Interviewer: The target is an ATPase from an unclassified Flavonifractor, possibly just one domain of it, and the binder is a 64-residue minibinder.

Target sequence: MDNRYEYVKALCWDYWTQKSGELITISKEDVAREQTDGGPWPASYLESLAVYRAICERLVARDVVLFHCSALAYRQRGYLFAAPSGTGKSTHTRLWREVLGDAVRMINDDKPLLKVTSEGVTVYGTPFAGKEGLQENSSAPVAGIVLLHQAEANHIRRLSPREAYPMLLNQTYRPKDGAGLMKTLELVQRLSQLPVYSMGCTISREVVALAVQNLTGQELPS

Starting binder: MLFQVIKFPDGPVLYASSDGREVELFQKPGESPEEFVERFKEELKKKGIEVTDEFLEEILRQLQ

Where is the site?

Designer: On a mostly helical surface running from the target's Ser160 to Ser192, though the starting binder has no reliable pose. All structures and binding changes here are computed predictions, not measurements.

Interviewer: If I introduce D10S and G11W together, does predicted binding go down?

Designer: Yes, it drops. Both substitutions lie in a binder loop, but neither version docks convincingly, so contacts offer no explanation. The start remains the baseline.

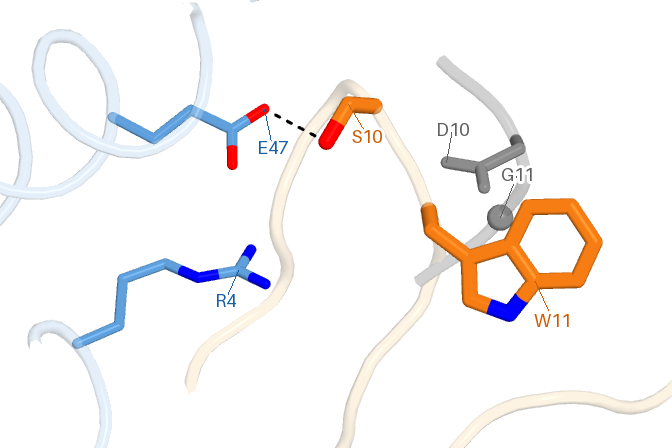
D10S and G11W near target Arg4 and Glu47, with the old binder laid onto the new pose, old side chains in gray, new in orange and target residues in blue. The close-ups each come from a single predicted structure, whose polar contacts are dashed; the discussion ignores those that don't recur across predictions.

Interviewer: Does the I6E variant hold onto the target as well as the baseline?

Designer: No, it is predicted to hold on less well. A charge replaces a hydrophobic side chain in the binder's first strand, but without a trustworthy pose the cause is unclear.

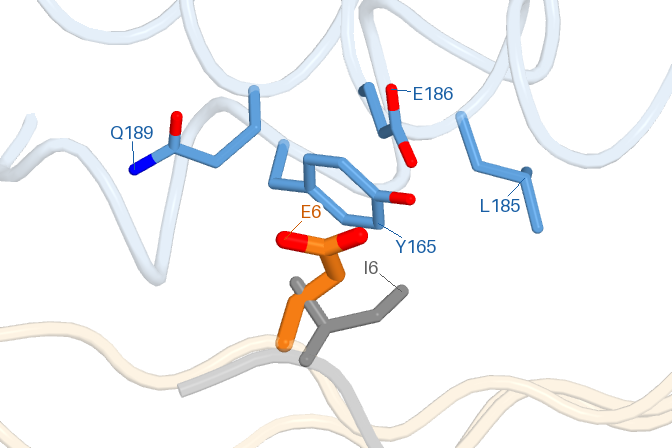
I6E with target Tyr165, Leu185, Glu186 and Gln189.

Interviewer: Is the F8I variant a tighter or a looser binder?

Designer: Looser, by prediction. This removes an aromatic ring from a binder loop, and again neither pose is certain enough to interpret.

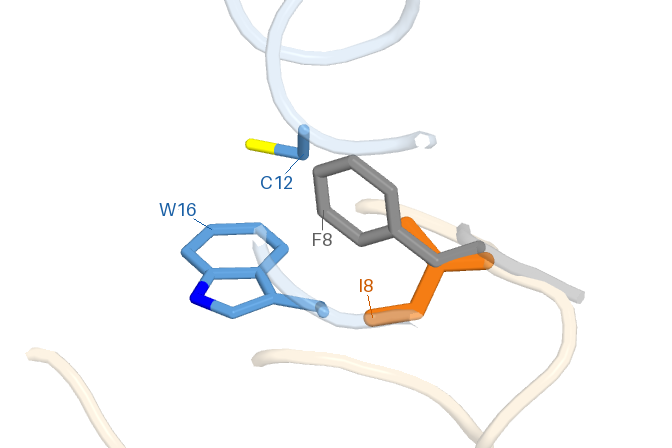
F8I near target Cys12 and Trp16, with the old binder laid onto the new pose.

Interviewer: Is binding gained or reduced with E22F?

Designer: Gained, in the model, and a credible pose appears. Phe22, on the binder's third strand, rests against the target's Arg174 and Leu181. A ring probably suits the leucine and the arginine's hydrocarbon stem better than glutamate does. This becomes the baseline.

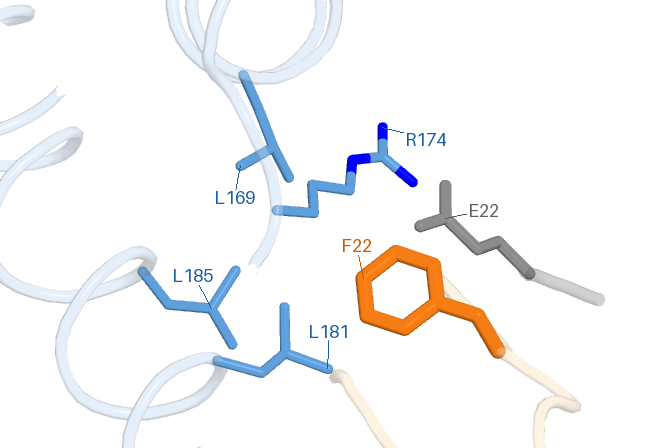
E22F with target Leu169, Arg174, Leu181 and Leu185.

Interviewer: Does Q4E raise, lower or preserve binding?

Designer: It lowers predicted binding sharply. Gln4, on the binder's first strand, lies against the target's Met182 and Leu185 and hydrogen-bonds to Glu186. With glutamate, the pose becomes unreliable, plausibly because the two acids repel.

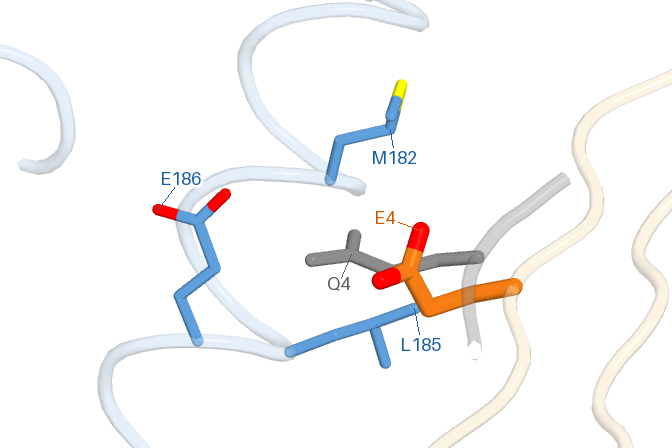
Q4E with target Met182, Leu185 and Glu186.

Interviewer: Does F3L impair binding?

Designer: Yes, predicted binding is impaired. The binder's Phe3 only grazes target Met182, yet leucine leaves the pose uncertain. So small a contact doesn't explain the loss.

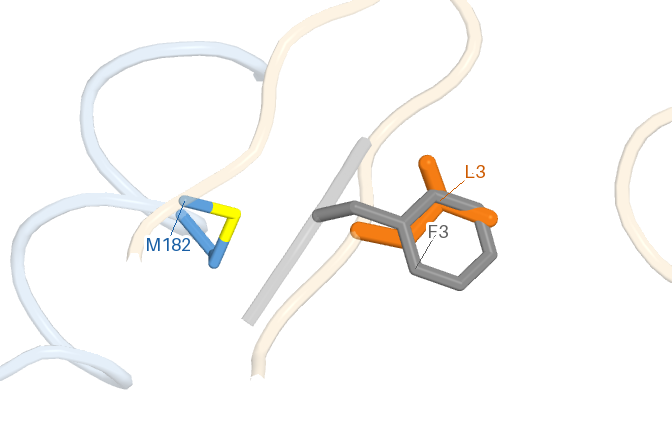
F3L with target Met182.

Interviewer: If I introduce S17W and F26W, does binding go down?

Designer: No, the prediction goes up a great deal. On the binder's second strand, Ser17 only brushes the target's Leu181 and Met182, whereas Trp17 settles against Gly178. On the third, Trp26 keeps Phe26's contacts with target Arg162 and Pro166 and adds Tyr165. The larger rings probably cover more surface, though neither can be credited alone.

Elsewhere, the binder's Phe22 gains Met182 and Leu185, its Gln4 loses Leu185 and the hydrogen bond to Glu186, and its Phe8 loses Gln189. Both substitutions join the baseline.

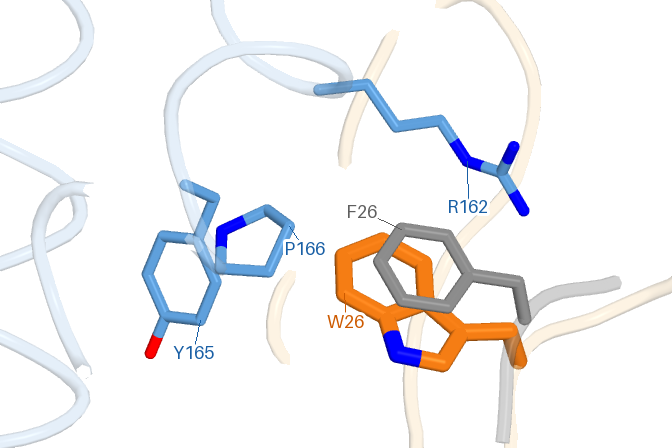
F26W with target Arg162, Tyr165 and Pro166.

Interviewer: On this baseline, does the F8I variant hold on as well as before?

Designer: No, it is expected to hold on far less well. The binder's Phe8 nestles against the target's Pro161, Arg162 and Tyr165, and with isoleucine no dependable pose remains. A shorter, branched side chain probably cannot replace that flat face.

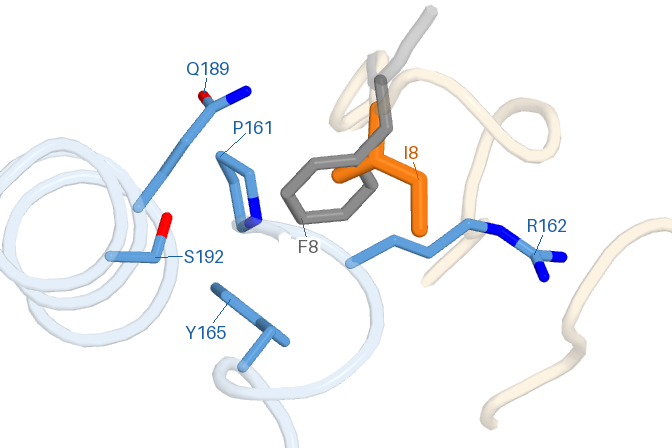
F8I laid onto the earlier design's pose, with target Pro161, Arg162, Tyr165, Gln189 and Ser192.

Interviewer: With F3M and F22M, is the binder tighter or looser?

Designer: Much looser, as modelled. Binder Met3 skims target Met182 just as Phe3 does. But where Phe22 covers the target's Leu181, Met182 and Leu185, Met22 reaches only Leu181. That suggests lost hydrophobic packing, although the trial doesn't separate the substitutions.

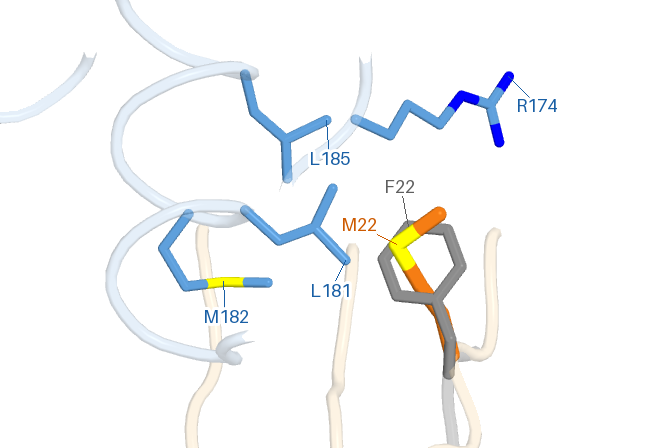
F22M with target Arg174, Leu181, Met182 and Leu185.

Interviewer: Is binding gained or reduced with W26D?

Designer: Greatly reduced, the model says. The binder's Trp26 spans target Arg162, Tyr165 and Pro166, while aspartate gives no convincing pose. An acid might seem a good partner for arginine, but this spot appears to need broad ring packing.

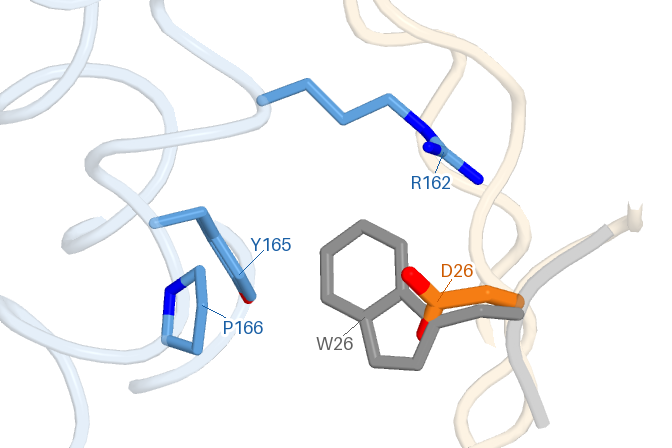
W26D laid onto the earlier design's pose, with target Arg162, Tyr165 and Pro166.

Interviewer: Do Q4F and F22M together raise, lower or preserve binding?

Designer: They lower predicted binding steeply, and the pose becomes doubtful. In the baseline, binder Gln4 hydrogen-bonds to the backbone of target Met182, which a phenylalanine side chain cannot do. The Phe22 ring also leaves Leu181, Met182 and Leu185. Either change could be responsible.

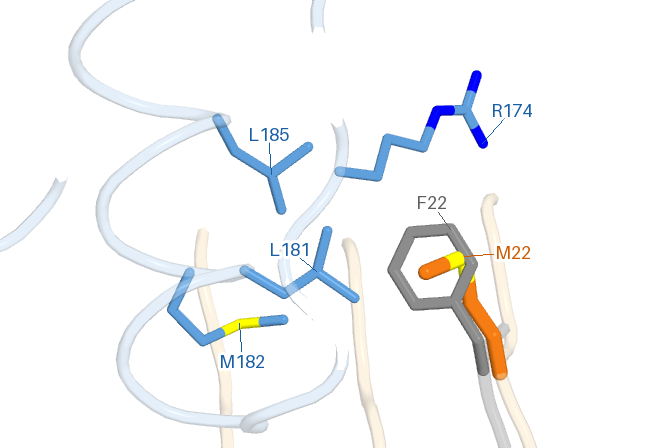
F22M laid onto the earlier design's pose, with target Arg174, Leu181, Met182 and Leu185.

Interviewer: Does D10E impair binding?

Designer: No, predicted binding stays about the same. Either acid in this binder loop leans on target Arg162, so the extra length seems to matter little. The binder's Gln4 regains its hydrogen bond to Glu186, while Phe22 loses Met182. The baseline keeps Asp10.

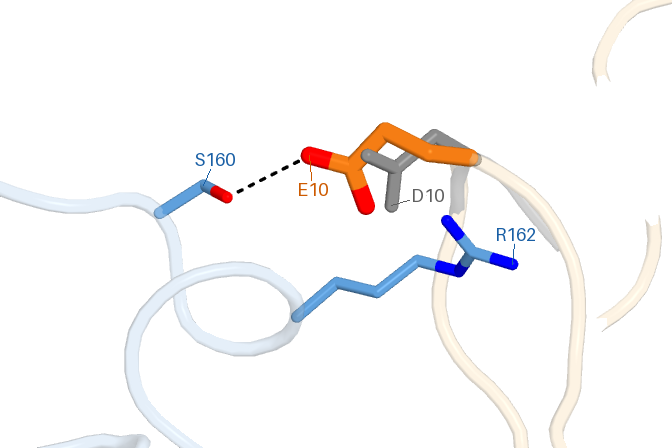
D10E with target Ser160 and Arg162.

Interviewer: If I introduce Q4K, does binding go down?

Designer: No, it is predicted to go up. In place of glutamine's hydrogen bond to the backbone of target Met182, the binder's Lys4 lies along Met182 and Glu186 and forms a salt bridge with Glu186. Charge matching is the likely reason, which also fits glutamate's poor showing here. Lys4 enters the baseline.

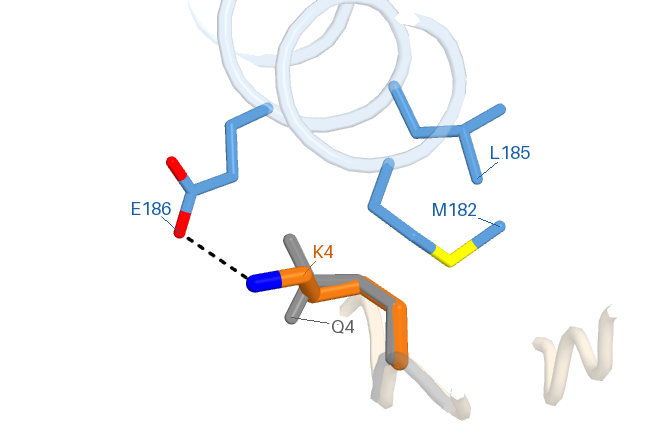
Q4K with target Met182, Leu185 and Glu186.

Interviewer: Does the F8Y variant still hold on as well?

Designer: No, its computed hold is far weaker. Tyrosine adds only a hydroxyl, yet the pose with binder Phe8 against target Pro161, Arg162 and Tyr165 gives way to an uncertain one. Taken with isoleucine, this suggests a spot that needs a ring but cannot accommodate a polar tip.

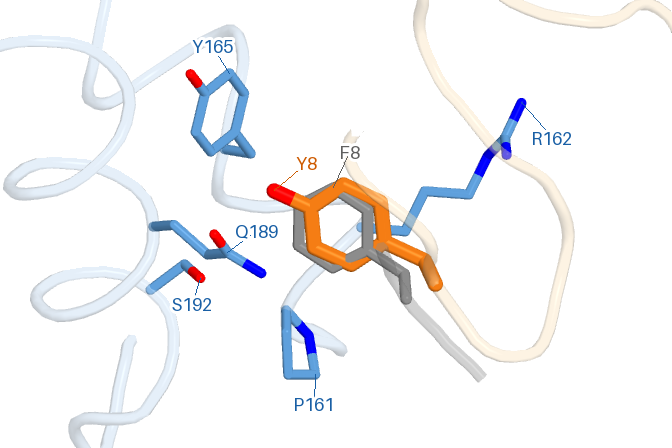
F8Y with target Pro161, Arg162, Tyr165, Gln189 and Ser192.

Interviewer: With F22K and Q27E, is the binder tighter or looser?

Designer: Far looser, by prediction. In this baseline the binder's Phe22 touches target Leu181 and Leu185, and Lys22 keeps only Leu181. Binder residue 27, in a loop, retains its backbone hydrogen bond to Arg162 either way. A charge on the leucine patch is the likelier cause, but it isn't tested alone.

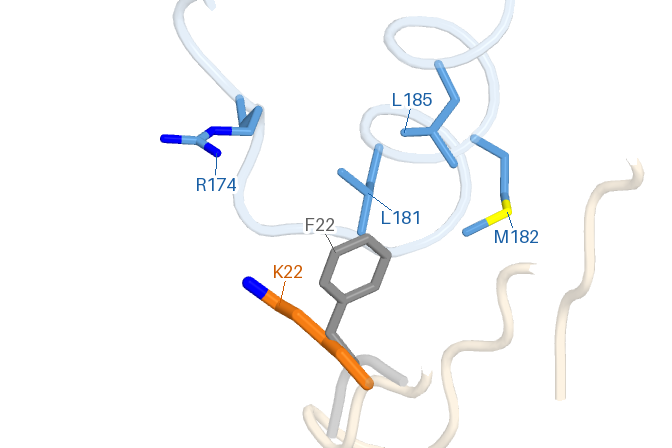
F22K with target Arg174, Leu181, Met182 and Leu185.

Interviewer: Which design comes out best overall?

Designer: The one carrying E22F, S17W, F26W and Q4K. It is predicted to bind far better than the start, with a confidently modelled interface.

Final binder: MLFKVIKFPDGPVLYAWSDGRFVELWQKPGESPEEFVERFKEELKKKGIEVTDEFLEEILRQLQ

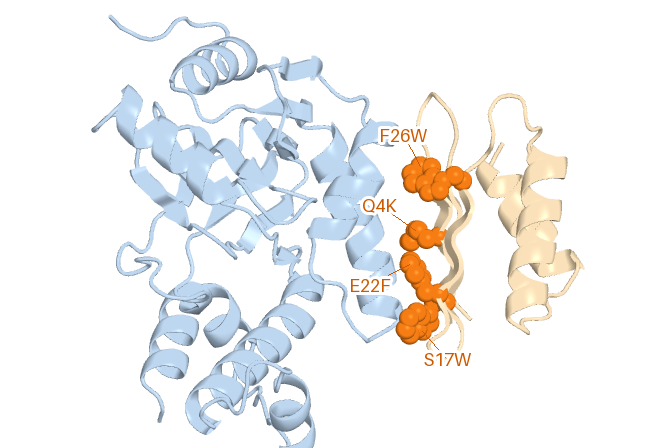
The final complex, with the target in pale blue, the binder in pale orange and side chains that differ from the start as orange spheres.

Interviewer: So what does this target want from a binder?

Designer: The predictions favor aromatic rings on its nonpolar surfaces. Around the target's Pro161, Arg162, Tyr165 and Pro166, that means phenylalanine at binder position 8 and tryptophan at 26. Phe22 covers the target's Leu181 and Leu185, and Trp17 lies over Gly178, though the tryptophans are only introduced as a pair. The target's Glu186 favors a positive partner, lysine at binder position 4.

In support, the binder's Ile6 and Tyr15 rest on Tyr165 and Leu185, and its Leu2 on Gly178, Ala179 and Met182. Backbone hydrogen bonds link binder Gly11 and Gln27 to Arg162, and Lys7 to Gln189. Position 10 accepts either acid.

The predictions argue against acids at binder positions 4, 6 and 26, isoleucine or tyrosine at 8, and leucine at 3. Methionine or lysine at 22 also looks unfavorable, although each appears only alongside another substitution.